# A nanobody against a bacterial nucleotidyltransferase domain

The starting design is a nanobody whose CDR3 and framework rest on a hydrophobic patch of its target, a bacterial polymerase beta nucleotidyltransferase domain-containing protein. Basic side chains from CDR1 and CDR2 reach nearby aspartates. All structures and binding outcomes here are computed, not measured.

Target: MQIRERDLKILQAIFSRFASVRRVLLFGSRATGTARRASDIDLAVVAPEMSPSEWTELAEQVEESSIIYRIDLVRLDTLPEGTLKEYILREGIPIYQAGES

Starting design: QVQLVESGGGLVQAGGSLRLSCAASGSISGFKYMGWYRQAPGKQRELVAAISRGGRPLYADSVKGRFTISRDNAKNTVYLQMNSLKPGDTAVYYCNLFITRRGEQLFYWGQGTQVTVSS

Predicted complex (target, then binder):
Amino acid sequence: MQIRERDLKILQAIFSRFASVRRVLLFGSRATGTARRASDIDLAVVAPEMSPSEWTELAEQVEESSIIYRIDLVRLDTLPEGTLKEYILREGIPIYQAGES
Amino acid sequence: QVQLVESGGGLVQAGGSLRLSCAASGSISGFKYMGWYRQAPGKQRELVAAISRGGRPLYADSVKGRFTISRDNAKNTVYLQMNSLKPGDTAVYYCNLFITRRGEQLFYWGQGTQVTVSS
């Protein structure tokens, strides 16, 4: 996967602040090894119990981080079956798991 | 405030070709994917093809090698070239626009266009 270790640590620290985040997957070009220089970081978040206000707070913390790349969040648990969900699950690389010590 | 208008559907014999187009009106800032889904009678809607903002195509396994998705950025229009059509491709084809904006996920759908492939 094509993501800097420092950026990964920043993201993991942010996600750890939200108990409702169960899992985060990296997908898109950085997961498939086809990323270009300015490629977005595409993240799929599994948080079935997260409130809308918590989701907004998470998105704001990610946007305000020191990571220089554009980060796009997709909430995976709200995507309908028969959509991009299956392709994200197939290509996605786990970068965060709640309760992993 | 986004509207999607599909065109290009119709009746075609097996082995034939069709080209679908979908034009988006309104602001599509924040879009991640634009593409096509299909729904046959009695089945769930399924992804056919999508193209990312960066231009990377994604295809369902059942259409790889036969369908080609492309996008005209200046017109906010996506095209689906469908070759070597089979009766199993018969469905209503829906244009879809997936946008993410500051914690929101928005799916916009067209009205659908019928594709019928006869043997």

Numbering runs sequentially along each chain, without an antibody scheme. Each trial mutates the best design so far, called the reference.

## The hydrophobic patch and its rim

Might F98L in CDR3 be expected to bind the target more poorly?

Prediction: No, binding should be similar. Phe98 lies against the target's Val74, Leu79 and Leu84. The smaller leucine loses Leu84, but the pose shifts and new framework contacts may compensate. The reference stays.

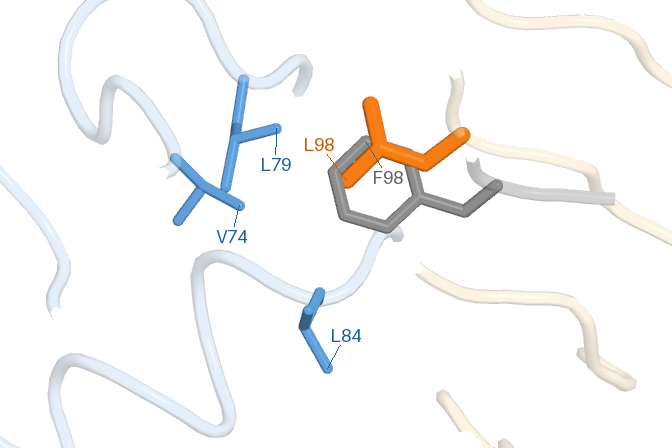
F98L, with the old side chain gray, the new one orange, and target residues Val74, Leu79 and Leu84 blue. The close-ups each come from a single predicted structure, whose polar contacts are dashed; the discussion ignores those that don't recur across predictions.

Y33N in CDR1: keep or toss?

Prediction: Toss; binding worsens sharply. Tyr33 covers the target's Leu84, and with asparagine the binder finds no reliable placement. A small polar side chain probably cannot replace the ring on this greasy surface.

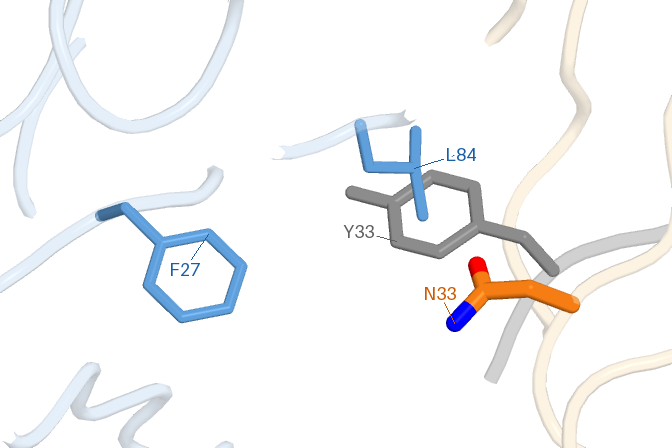
Y33N laid onto the reference pose, near target Phe27 and Leu84.

Does R56Q in CDR2 favor or disfavor binding?

Prediction: It favors binding. Arg56 only grazes the target, whereas glutamine nestles against the target's Ser29 and Thr34, hydrogen bonding to the latter. A shorter, neutral side chain seems to suit this polar rim. This variant becomes the reference.

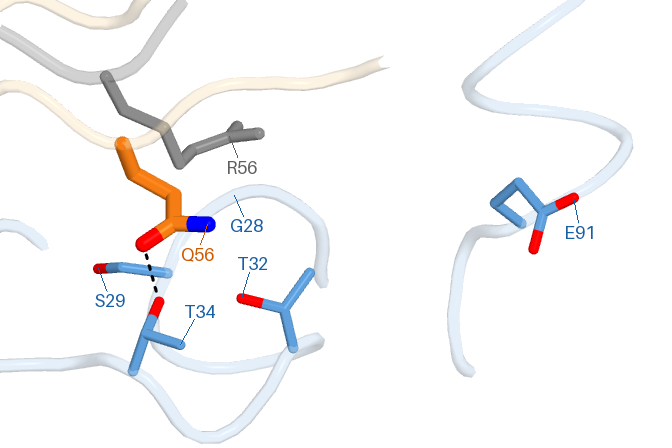
R56Q with target Ser29, Thr34 and Glu91.

Would you keep or drop L58I in CDR2?

Prediction: Either way, binding hardly shifts. Both isomers offer a similar nonpolar surface to the target's Tyr87. The reference retains leucine.

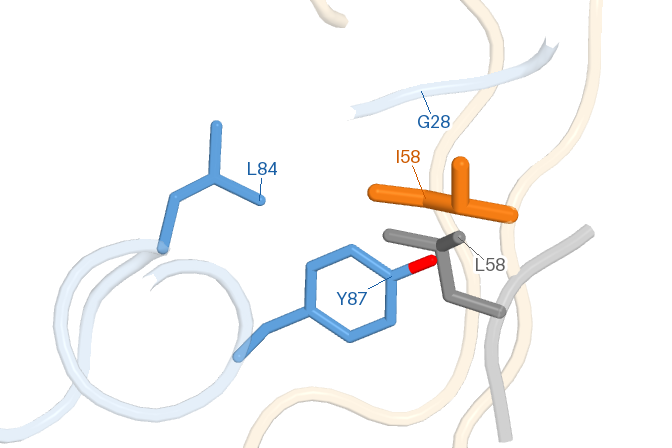
L58I with target Leu84 and Tyr87.

## Aromatic contacts and the target's aspartates

Would Y33W, G54S, F98Y and I99L together compromise the binder's hold?

Prediction: Unlikely; the hold should tighten. In a shifted pose, Trp33 keeps tyrosine's packing on the target's Phe27 and Leu84 and adds a hydrogen bond to Asp72. Ser54 bonds to the target's Asp40, where glycine had no stable contact. Tyr98 gives up the target's Leu84 but bonds to the Arg75 backbone, while position 99 still has no lasting contact. No single mutation can be credited, and all four enter the reference.

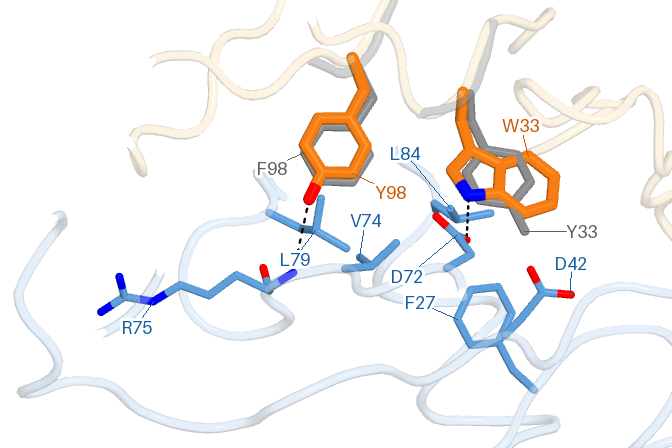
Y33W and F98Y with target Phe27, Asp72, Arg75 and Leu84, the old binder laid onto the new pose.

What is the expected affinity change for L58H?

Prediction: A large decrease. Leu58 now sits against the target's Phe27 and Tyr87, and histidine leaves no dependable pose. Its polar ring is probably a poor match for these aromatic neighbors, so leucine stays.

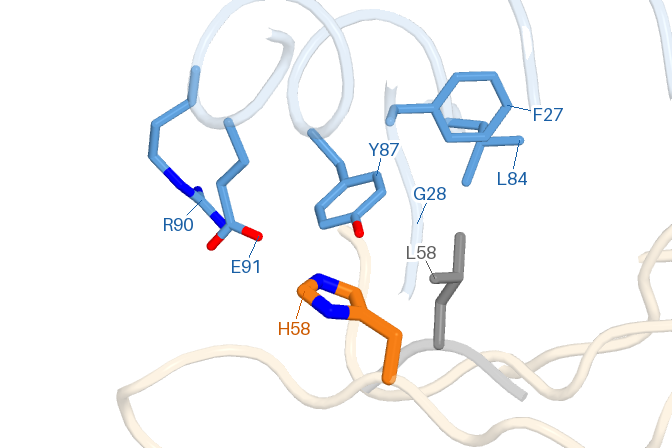
L58H with target Phe27, Leu84 and Tyr87.

Might a variant combining W33Y, Q56R, Y98F and G103Y bind more poorly?

Prediction: Yes, much poorer binding is expected. The three reversions remove hydrogen bonds from Trp33 to the target's Asp72, from Gln56 to its Asp42, and from Tyr98 to its Arg75 backbone. Tyr103 adds packing on the target's Thr56 and Ala59, and the pose moves. The lost bonds plausibly matter, but blame cannot be apportioned. The set is discarded.

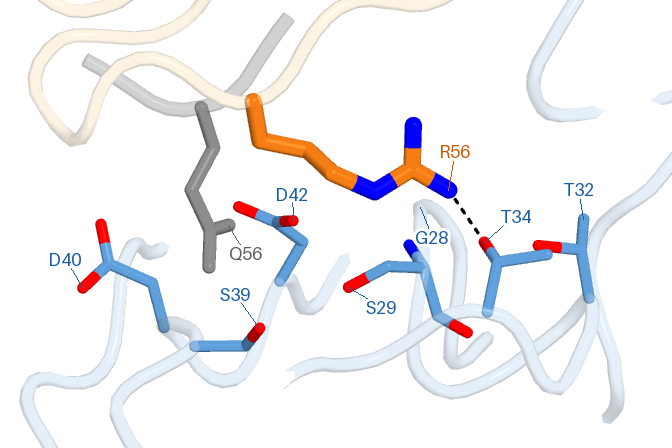
Q56R with target Ser29, Ser39 and Asp42.

S52G in CDR2: keep or toss?

Prediction: Toss; binding worsens. Ser52 merely brushes the target's Asp40, and glycine makes no stable contact. Yet the distant Tyr98 loses its bond to the target's Arg75 backbone, so serine may help by steadying CDR2 and with it the pose.

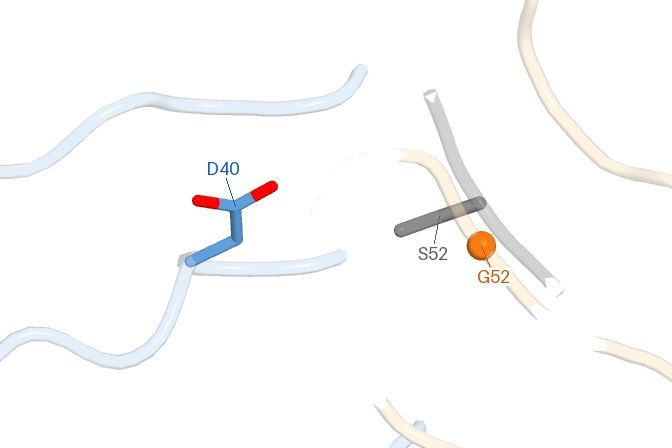
S52G near target Asp40.

## CDR3 and the helix around Trp55

Does E104I help or hinder binding?

Prediction: It helps. Glutamate and isoleucine both lie against the target's Pro52, so no new contact explains the gain. A nonpolar side chain presumably suits the proline ring better than a charge does. Ile104 joins the reference.

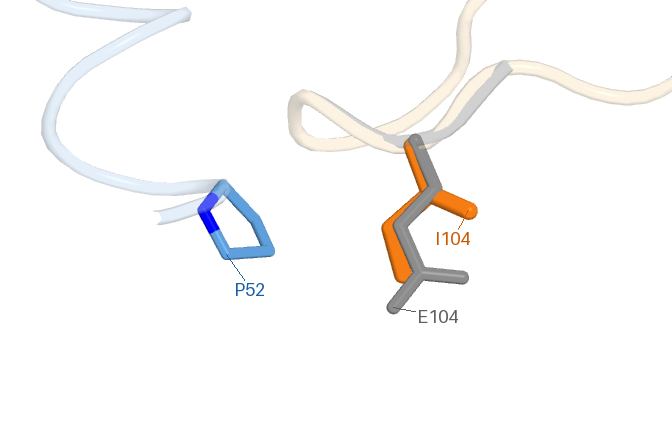
E104I against target Pro52.

Would you keep T100D or drop it?

Prediction: Keep it; binding improves. Threonine scarcely reaches the target's Trp55, whereas aspartate forms a hydrogen bond with it, a natural pairing of carboxylate and indole NH. The binder's Gln105 also gains a bond to the target's Thr78. This is the new reference.

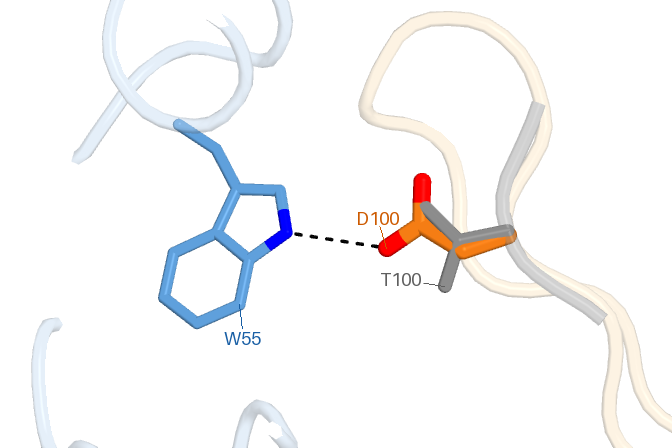
T100D beside target Trp55.

Would S52A, Y98D, D100N and G103N together loosen the binder's hold?

Prediction: Yes, severely. No credible pose emerges. The mutations alter Ser52 and three residues that hydrogen bond to the target: Tyr98 to Arg75, Asp100 to Trp55, and Gly103 to Thr56. Putting a charge on the hydrophobic patch at binder position 98 is a likely culprit, though it is not isolated. None is kept.

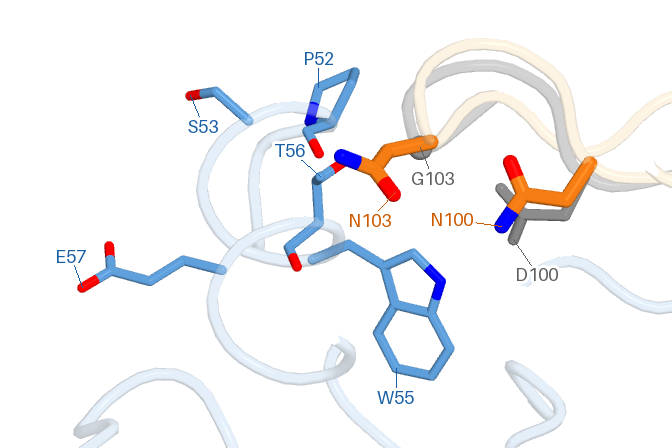
G103N and D100N laid onto the reference pose, near target Pro52, Trp55 and Thr56.

What affinity change is expected from S54E, Y59R, D100G and G103D together?

Prediction: A large decrease. Glu54 bonds to the backbone of the target's Asp40 but brings like charges together. Gly100 and Asp103 forfeit the bonds to the target's Trp55 and Thr56, while position 59 remains marginal. Repulsion and lost bonds may both contribute, and the reference stands.

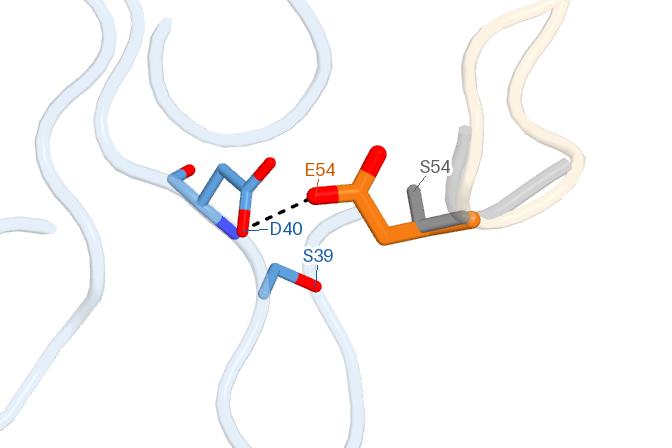
S54E with target Ser39 and Asp40, the old binder laid onto the new pose.

Might G103S be expected to weaken binding?

Prediction: Yes, weaker binding is expected. Gly103 bonds through its backbone to the target's Thr56. Serine bonds to the target's Thr56 and Pro52 and touches Trp55, although the binder's Gln56 leaves Asp40. These richer local contacts do not explain the loss; perhaps the loop needs a shape that glycine adopts more easily. Glycine stays.

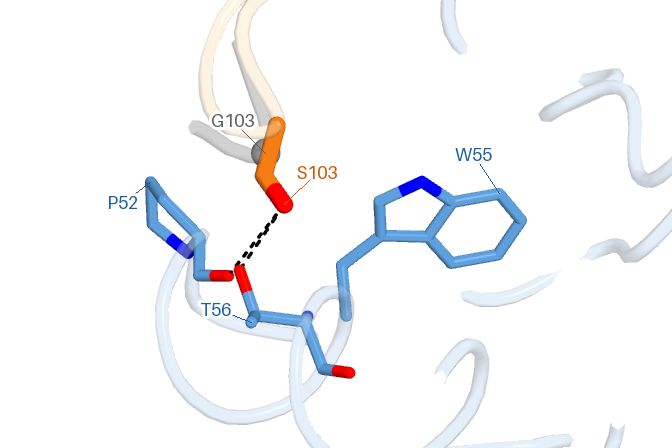
G103S with target Pro52, Trp55 and Thr56.

## The Val74 patch and the Asp40 loop

S54M, L58F, Y98L and I104F as a set: keep or toss?

Prediction: Toss; binding worsens greatly. Met54 trades a hydrogen bond to the target's Asp40 for packing on Asp40 and Arg70. Phe58 keeps the target's Tyr87 but loses Phe27, Leu98 hardly reaches its Val74 and Leu79, and Phe104 stays on its Pro52. Hydrophobicity alone seems no substitute for fit, though the individual costs are unresolved.

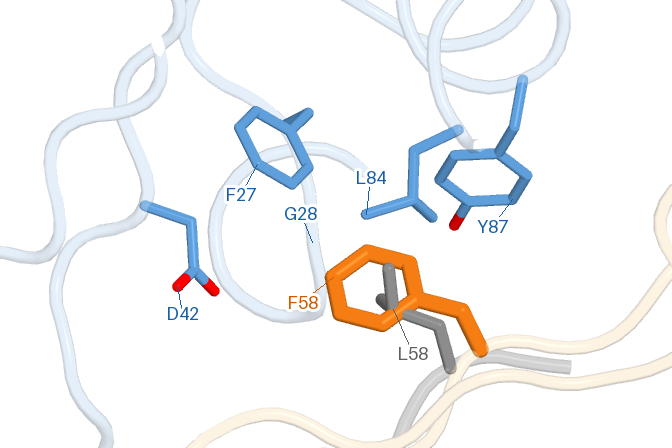
L58F with target Phe27 and Tyr87.

Is Y98M favorable or unfavorable for binding?

Prediction: Unfavorable. Methionine still touches the target's Val74 but loses Leu79 and, lacking a hydroxyl, the bond to the Arg75 backbone. The binder's Gln105 bonds to that backbone instead, apparently without making up the difference. Tyrosine stays.

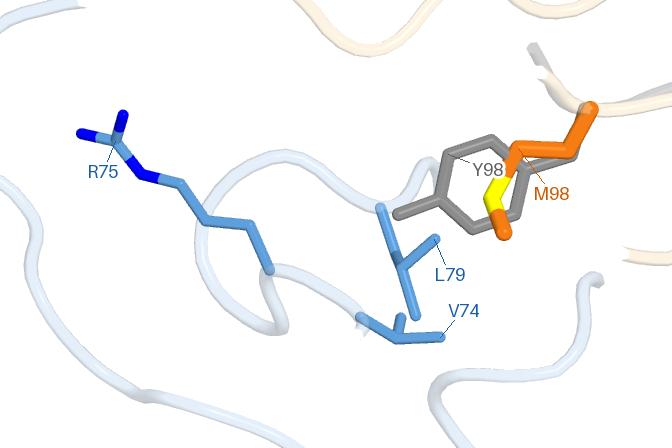
Y98M with target Val74, Arg75 and Leu79.

Would you keep or drop Y98L on its own?

Prediction: Drop it; binding suffers. Leucine preserves packing on the target's Val74 and Leu79 but loses the Arg75 bond. As with methionine, the binder's Gln105 and Phe107 lose their packing on the target's Thr78. Since leucine roughly matched phenylalanine in the starting design, tyrosine's advantage probably lies in its hydroxyl.

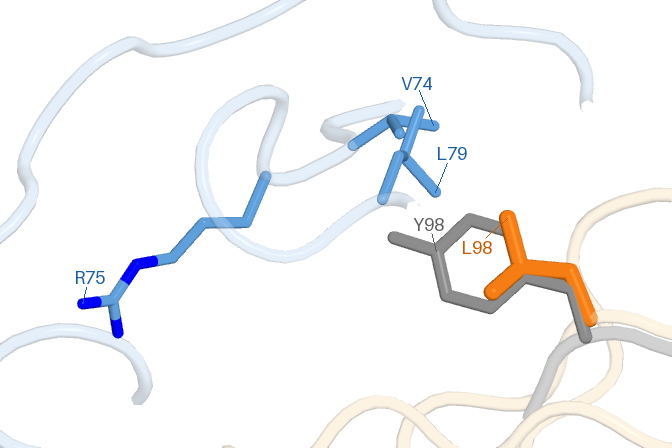
Y98L with target Val74, Arg75 and Leu79.

Would S54K compromise the binder's hold?

Prediction: Yes, probably. Lysine replaces serine's hydrogen bond with a salt bridge to the target's Asp40 and a bond to the Ala38 backbone. However, it approaches the target's positive Arg70, and the binder's Gln56 loses contact with Asp40. With glutamate and methionine also appearing in poorer variants, this site seems to prefer something small and neutral. Serine stays.

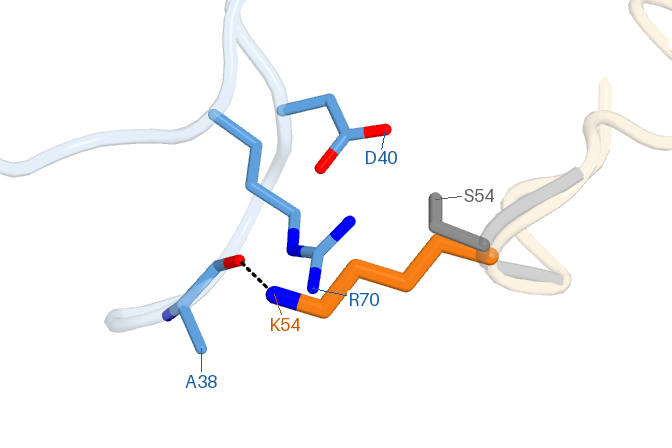
S54K with target Ala38, Asp40 and Arg70.

## What this target wants

The best design is the reference established by T100D. It carries Y33W, G54S, R56Q, F98Y, I99L, T100D and E104I, and is predicted to bind far better than the starting design, with a confidently modelled interface.

Final design: QVQLVESGGGLVQAGGSLRLSCAASGSISGFKWMGWYRQAPGKQRELVAAISRSGQPLYADSVKGRFTISRDNAKNTVYLQMNSLKPGDTAVYYCNLYLDRRGIQLFYWGQGTQVTVSS

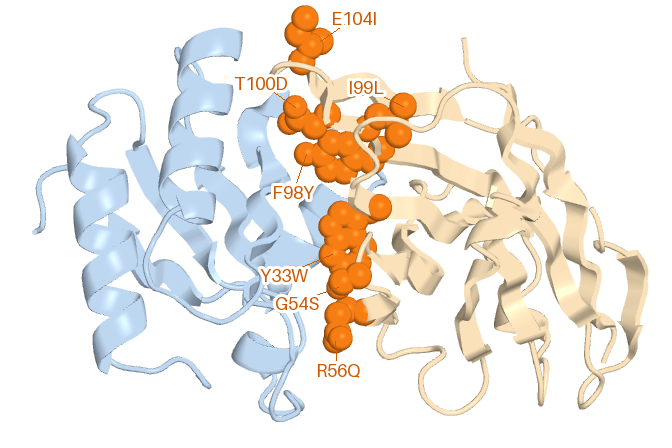
The final complex, with the target pale blue, the binder pale orange, and side chains that differ from the start as orange spheres.

The predictions favor hydrophobic packing anchored by well-placed hydrogen bonds. Binder position 33 wants a large aromatic over the target's Phe27 and Leu84, with tryptophan also reaching Asp72. Position 58 wants a branched aliphatic side chain against the target's Tyr87. Position 98 wants tyrosine, covering the target's Val74 and Leu79 while bonding to the Arg75 backbone.

Around the target's Asp40, the predictions favor neutral polar residues: Ser52, Ser54 and Gln56. Along the target's helix, they favor Asp100 facing Trp55, Gly103 beside Thr56, and a nonpolar Ile104 on Pro52.

They disfavor asparagine at binder position 33, histidine at 58, glycine at 52, long or charged residues at 54, and even a small side chain at 103. An extra contact or salt bridge is not enough by itself to improve predicted binding.